# Recognition of a DUF4242 protein by an antibody Fv

The target was a bacterial DUF4242 domain-containing protein.

Target sequence: MPKYVIERKVPGVGHSTQEEMQKMAQVSNDVLKKLGGEIQWLESFVTDDSIFCIYVAPNEEIVKKHAQMAGFPVDRILKVETVMDPAFSESAIPGQMASKEKTYDKSIRQ

Starting Fv, heavy chain (HC) and light chain (LC): VH: EVQLVQSGAEVKKPGASVKVSCKASGYDFSLDLMHWVRQAPGQGLEWIGGIRTFFSYPFYRRKFQGRVTMTADTSTSTVYMELSSLRSEDTAVYYCARYDIGLGGFDYWGQGTLVTVSS VL: DVQVTQSPSSLSASVGDRVTITCRSSESISDKYAFNSLSWYLHKPGKAPQLLIYEVSNRASGVPDRFSGSGSGTDFTLTISSLQPEDFATYYCQQGEVQSYTFGQGTKVEIK

Modelled complex:
């Protein structure tokens, strides 16, 4: 199921109180409950002036619907193609040349 | 204890603007989802738009897009709705109403503000 | 936008009568979500609207049990099992998703 990053520009949000953020999390959870479990909120990163929310959902439309129901701003919705972390440098490469028969045409280099 | 108290009646001429206030008390306003609904004489209820106060994030019914502005002042626990380019058909009682997402309905309403637009 | 239409537009009834009001939506909302946001309101002249029923069939706090709601798909009903003097009012159904809140045109319940 696809993962999405949602940017919400909210000037000054990084200075919100814990109580305010708890209440907003409850709003998000109430909406998720009403949407019936096809969408999952994983986590959000709250910076000084933006919130970056990480969701797993079947499509962008249900992510938009969640925001509309909650009354949350949406500045961008970005589909995640790949997740990279430090261990990624040592991950196996799918479909690599393990069995590829090679016909080297010297004219390509050459 | 939850109360929504609106500003008083207004009489306006066509082409003018009106700004109606809705002051909340008895609950935490800072995270509110406040809407505005109107009723013209002899007509039913009509939704205008709403605002999530925490984000100062308004959303409007398309019919009113470009003529309505909703704002919130958390220091006074007050939401405002301003409607511009008034016409006679904008004559109505305007209500603020709190939407409770958990319930899925408008659980508390202001007393209403009559706006009369007459030439 | 999802439209909702009420029937009848008005009715006359006596105290003690059973009253039924219907609401029909232009689209089936319950098929799209795990919940249905259809609600019912009572409105008297000079007073603010009052929430009666939320999510089709749940009574709001303080609402007498003579009020009940039912329905699914596109067809919804408000029933008043035994009409009381304070129940003469206009009733509205309302479907609500963010940026798509629509009210029915209202049903006026008058004294016969």
């Amino acid at each position: 199921m696809p993962k999405y990053v949602i940017e919400r520009k909210v000037p000054g949000v990084g200075h919100s109180t814990q109580e305010e953020m708890q209440k907003m999390a409850q709003v998000s959870n109430d909406v998720l409950k009403k949407l019936g479990g096809e969408i999952q909120w994983l986590e959000s990163f709250v910076t000084d002036d933006s919130i970056f929310c990480i969701y797993v959902a079947p499509n962008e439309e249900i992510v938009k619907k969640h925001a509309q129901m909650a009354g949350f701003p949406v500045d961008r919705i970005l589909k995640v193609e790949t997740v990279m972390d430090p261990a990624f440098s040592e991950s196996a490469i799918p479909g690599q040349m393990a069995s590829k028969e090679k016909t080297y045409d010297k004219s390509i280099r050459q | 204890e939850v109360q929504l108290v609106q500003s008083g009646a207004e009489v306006k001429k066509p082409g003018a603007s009106v700004k109606v206030s809705c002051k909340a008390s008895g609950y935490d306003f800072s995270l509110d989802l406040m809407h505005w609904v109107r009723q013209a004489p002899g007509q039913g209820l009509e939704w205008i738009g709403g605002i999530r106060t925490f984000f100062s994030y308004p959303f409007y019914r398309r019919k009113f897009q470009g003529r309505v502005t909703m704002t919130a002042d958390t220091s006074t626990s007050t939401v405002y709705m301003e409607l511009s380019s008034l016409r006679s058909e904008d004559t109505a009682v305007y209500y603020c109403a709190r939407y409770d997402i958990g319930l899925g309905g408008f659980d508390y309403w202001g007393q209403g503000t009559l706006v009369t637009v007459s030439s | 936008d999802v439209q909702v239409t009420q029937s009848p537009s008005s009715l006359s009834a006596s105290v003690g009568d059973r009253v039924t009001i219907t609401c029909r939506s232009s689209e089936s909302i319950s098929d799209k979500y795990a919940f249905n946001s259809l609600s019912w309101y009572l409105h008297k002249p000079g007073k603010a609207p009052q929430l009666l029923i939320y999510e089709v069939s749940n009574r709001a706090s303080g609402v007498p049990d003579r009020f009940s709601g039912s329905g699914s798909g596109t067809d919804f009903t408000l029933t008043i099992s035994s009409l009381q003097p304070e129940d003469f009012a206009t009733y509205y159904c309302q479907q609500g998703e963010v940026q798509s809140y629509t009210f029915g045109q209202g049903t006026k319940v008058e004294i016969k």

Numbering is sequential along each chain, and residues without an HC or LC label belong to the target. The site was largely helical, including E19, E20, K23, M24, V27, V31 and K34 in one stretch and K65, Q68 and M69 in another. It also took in strand residue I51 and loop residues such as V10, G71, F72 and P73.

In the starting design, CDR-H1 lay against K23 and M24, and CDR-H2 reached the nonpolar surface around M24 and F72. CDR-H3 met V31 and K34, while the LC engaged K34, K65, Q68 and M69. All structures and outcomes described here were computed, and no affinity was measured.

## Round 1: HC L103E

Predicted affinity following HC L103E was maintained relative to the starting design, which remained the baseline. Both leucine and glutamate at this CDR-H3 position only grazed K34, so the new charge found no salt bridge. The neighbouring HC G102 lost its backbone hydrogen bond to K34.

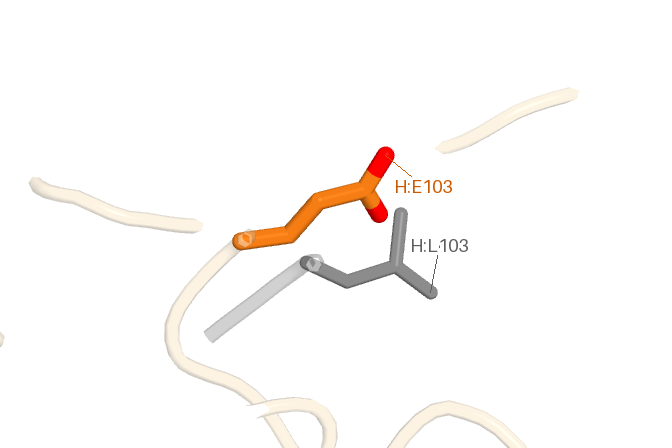
HC L103E, with the old side chain gray and the new one orange; target residues, blue in close-ups, are too distant to appear here. Only one of the repeated predictions is pictured each time, with dashes for its possible hydrogen bonds; only those that persist from model to model count as bonds in the text.

## Round 2: HC S30F

Bearing HC S30F, the binder was predicted to bind more strongly, and the mutation was kept. Serine at this CDR-H1 position had no consistent partner, whereas phenylalanine lay against E20 and K23. The ring probably covered the methylene groups of these charged side chains, outweighing the loss of HC F54's contact with E20 and of the LC E97 salt bridge to K65.

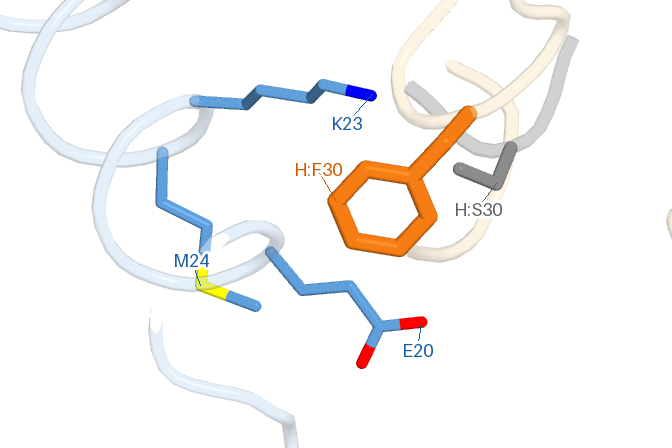
HC S30F beside target E20, K23 and M24.

## Round 3: HC L31F

Once HC L31F was in the sequence, computed affinity was essentially unchanged. Leucine in CDR-H1 touched K23 and M24; phenylalanine also reached V27 and F72, and HC F54 regained E20. The broader contact brought no evident benefit, and the baseline kept leucine.

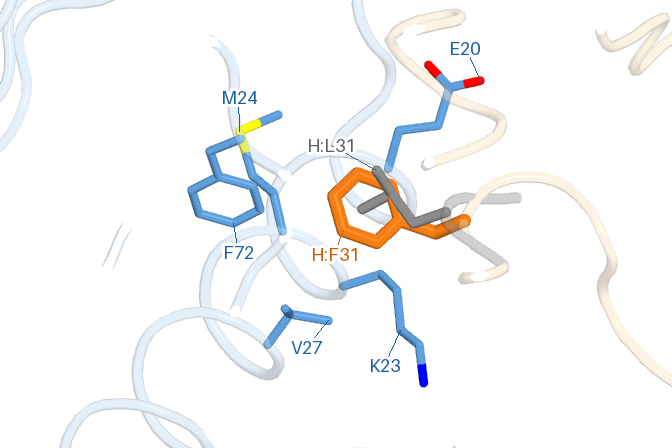
HC L31F with target E20, K23, M24, V27 and F72.

## Round 4: HC F30Y

Predicted affinity following HC F30Y fell far below that of the baseline, so phenylalanine stayed. It had rested against E20 and K23, but the tyrosine variant could not be placed reliably on the target. The added hydroxyl may have been hard to accommodate, although no dependable structure was available to support that idea.

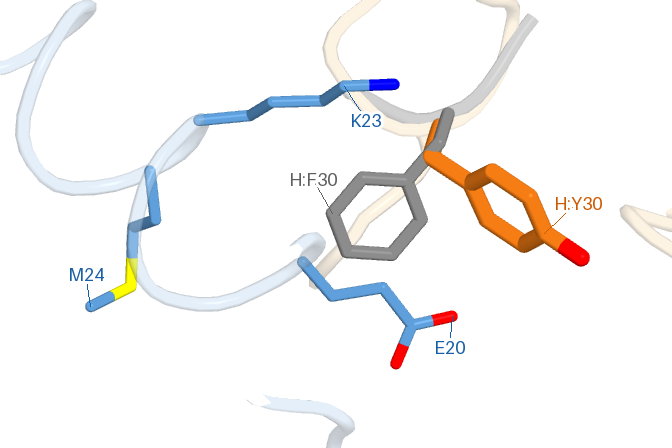
HC F30Y with target E20, K23 and M24.

## Round 5: HC D28W

With HC D28W, the binder was modelled as binding more tightly and became the baseline. The CDR-H1 aspartate had formed a salt bridge with K23 but sat near the negative charge of E19. Tryptophan spread across E19, E20 and K23. HC F30 also gained a backbone hydrogen bond to K23, while HC R52 lost contact with V27. Relief of repulsion and a larger covered surface plausibly repaid the lost salt bridge.

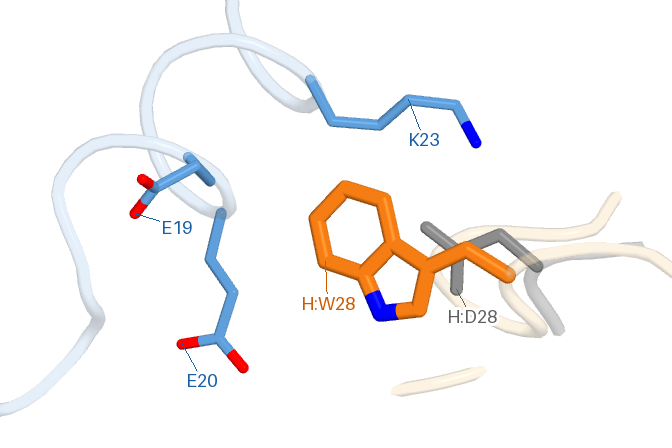
HC D28W beside target E19, E20 and K23.

## Round 6: HC L103I

With HC L103I in place, expected affinity was about the same, and the mutation was set aside. Isoleucine, like leucine, made only glancing contact with K34. Together with the glutamate result, this suggested that the side chain contributed little to recognition.

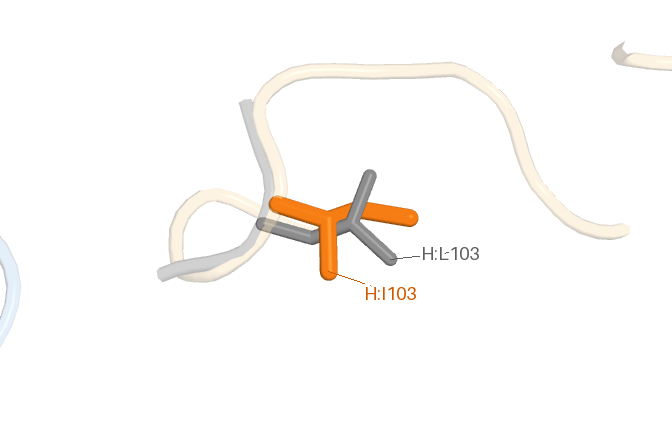
HC L103I, with no target residue near enough to be drawn.

## Round 7: HC Y57H

Computed affinity following HC Y57H increased over the baseline, and histidine was carried forward. Both rings at this CDR-H2 position lay against G71, F72 and P73. The smaller imidazole may have fitted this target loop better, but the unchanged partners left the gain unexplained.

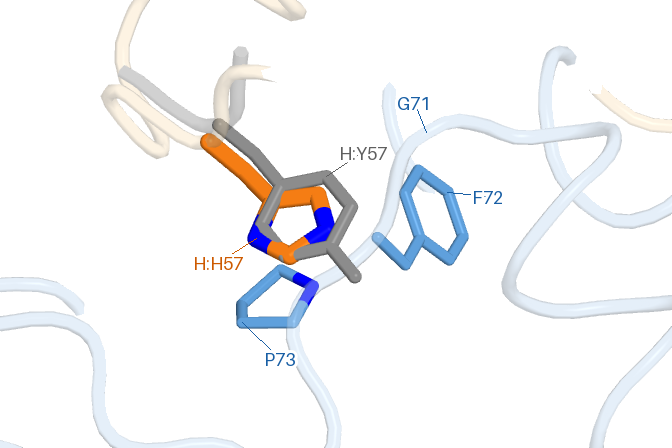
HC Y57H against target G71, F72 and P73.

## Round 8: HC F54Y

Bearing HC F54Y, the binder had much the same predicted strength, and the baseline stood. Tyrosine preserved this CDR-H2 residue's contact with M24 and added a hydrogen bond to S16. Such a bond replaces interactions with water, which may explain the lack of net gain.

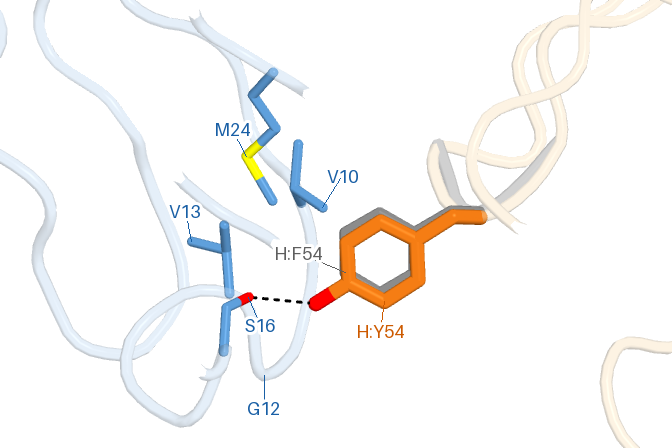
HC F54Y with target V10, G12, V13, S16 and M24.

## Round 9: LC F35P

Once LC F35P was introduced, modelled affinity was about level, and the mutation was not kept. Phenylalanine in CDR-L1 touched K34 and M69, whereas proline reached only M69. LC A34 lost its backbone hydrogen bond with K34, and LC Y33 exchanged L35 for P58 and I62. These new contacts may have offset the losses.

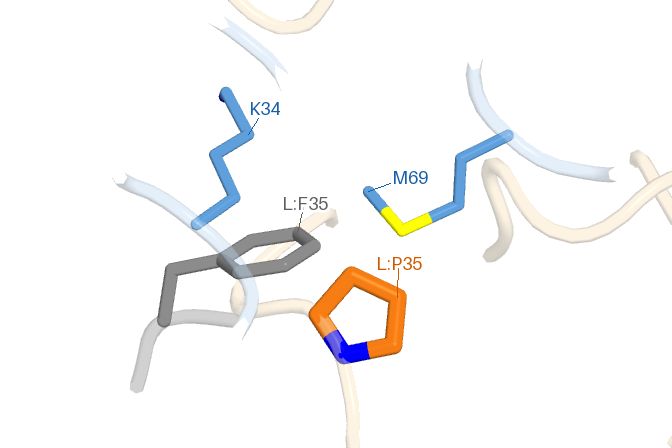
LC F35P near target K34 and M69, with the old binder laid onto the new pose.

## Round 10: HC L31F

Predicted affinity following HC L31F increased against a baseline that now contained HC W28 and HC H57, and the mutation was retained. As before, phenylalanine added V27 and F72 to leucine's partners, K23 and M24. This time HC F30 also gained contact with M24, HC R52 with F72, and HC F55 with I51. The larger ring's value apparently depended on how its neighbours settled, although neither intervening mutation could be singled out as the cause.

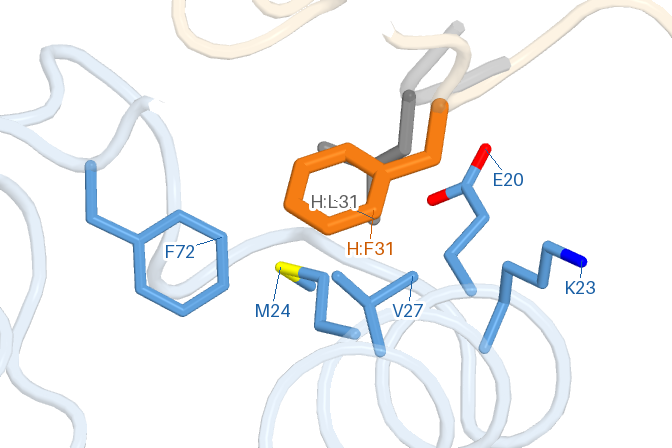
HC L31F among target E20, K23, M24, V27 and F72.

## Round 11: HC G104L

Carrying HC G104L, the binder was expected to bind about as strongly, so glycine remained. Leucine turned a marginal CDR-H3 approach to K34 into direct packing. That lysine was already engaged by both chains, and further coverage perhaps added little.

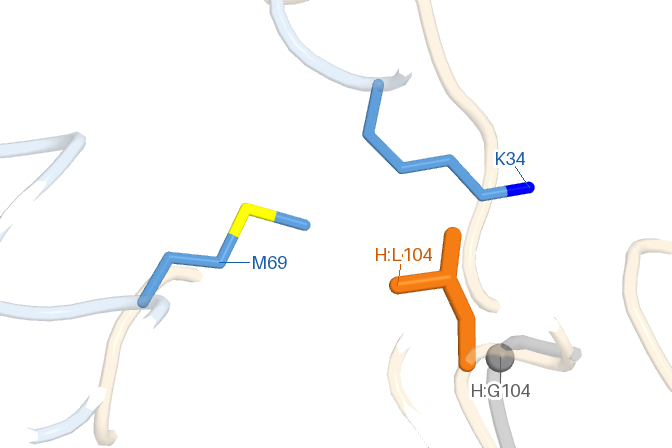
HC G104L beside target K34 and M69.

## Round 12: HC F55K

Once HC F55K was in the sequence, predicted affinity was far lower, and the mutation was discarded. The CDR-H2 phenylalanine had nestled among V10, M24, I51, F72 and P73; the lysine variant yielded no trustworthy binding geometry. Replacing a ring with a flexible, charged chain probably disrupted this hydrophobic cluster.

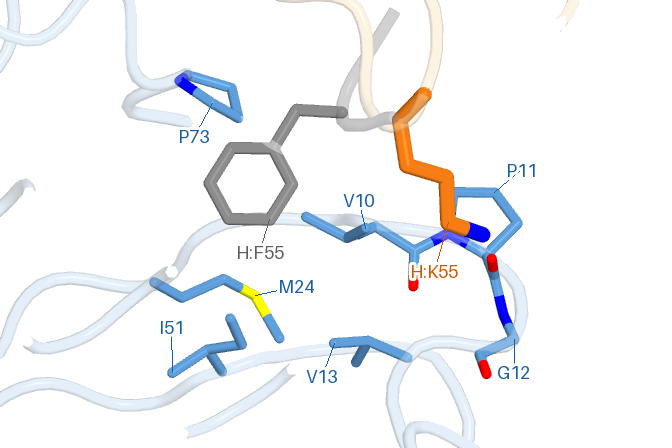
HC F55K laid onto the earlier design's pose, with target residues including V10, M24, I51 and P73.

## Round 13: HC H57M

Modelled affinity following HC H57M decreased, and the baseline kept histidine. Methionine still touched G71, F72 and P73, but HC R52 traded F72 for V27 and HC F55 lost I51. Since tyrosine, histidine and methionine all reached the same loop, their shapes and effects on neighbours may have mattered more than contact alone.

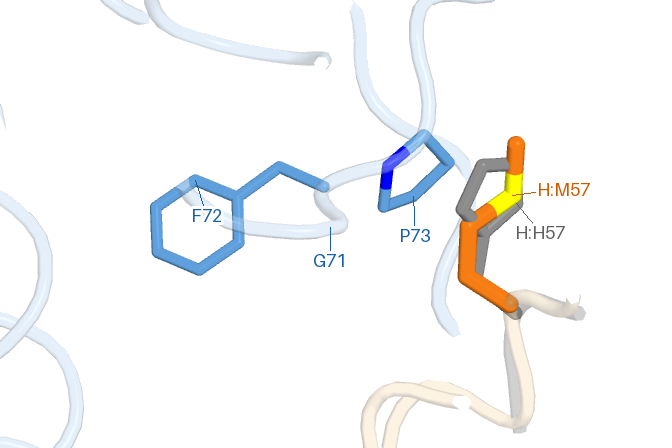
HC H57M against target G71, F72 and P73.

## Round 14: HC I101V

Bearing HC I101V, the binder was predicted to bind with similar strength, and isoleucine stayed. The shorter CDR-H3 side chain kept V31 but no longer reached D30, suggesting that the latter contact was dispensable.

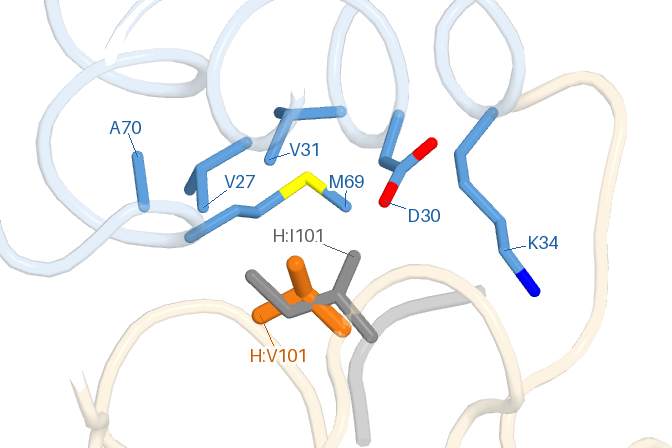
HC I101V with target residues including V27, D30, V31 and K34.

## The final design and the target's preferences

The best design combined HC D28W, S30F, L31F and Y57H with the original LC. It had a confidently modelled interface and was predicted to bind far more strongly than the starting Fv.

Final sequence: VH: EVQLVQSGAEVKKPGASVKVSCKASGYWFFFDLMHWVRQAPGQGLEWIGGIRTFFSHPFYRRKFQGRVTMTADTSTSTVYMELSSLRSEDTAVYYCARYDIGLGGFDYWGQGTLVTVSS VL: DVQVTQSPSSLSASVGDRVTITCRSSESISDKYAFNSLSWYLHKPGKAPQLLIYEVSNRASGVPDRFSGSGSGTDFTLTISSLQPEDFATYYCQQGEVQSYTFGQGTKVEIK

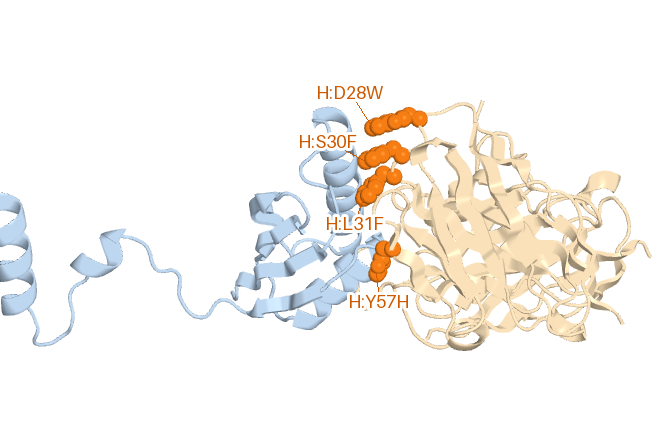
The final complex, with the target pale blue, the binder pale orange and side chains differing from the start as orange spheres.

The predictions favored an aromatic CDR-H1 along the target helix: tryptophan at HC 28 over E19 and E20, phenylalanine at HC 30 over E20, K23 and M24, and phenylalanine at HC 31 reaching V27 and F72. The last helped only with the other mutations present. In CDR-H2, they favored phenylalanine at HC 55 within the hydrophobic cluster, and histidine over tyrosine or methionine at HC 57.

The rest of the modelled interface included an aromatic ring at HC 54 against M24, HC R52 hydrogen-bonded to the A70 backbone, and a branched aliphatic residue at HC 101 against V31. LC E55 paired with K34, while CDR-L1 and CDR-L3 covered K65, Q68 and M69.

The predictions argued most strongly against lysine at HC 55 and tyrosine at HC 30, and they disfavored aspartate at HC 28, beside E19. The mutations tried at HC 54, 101, 103 and 104 and at LC 35 offered no predicted advantage, even when they added a contact.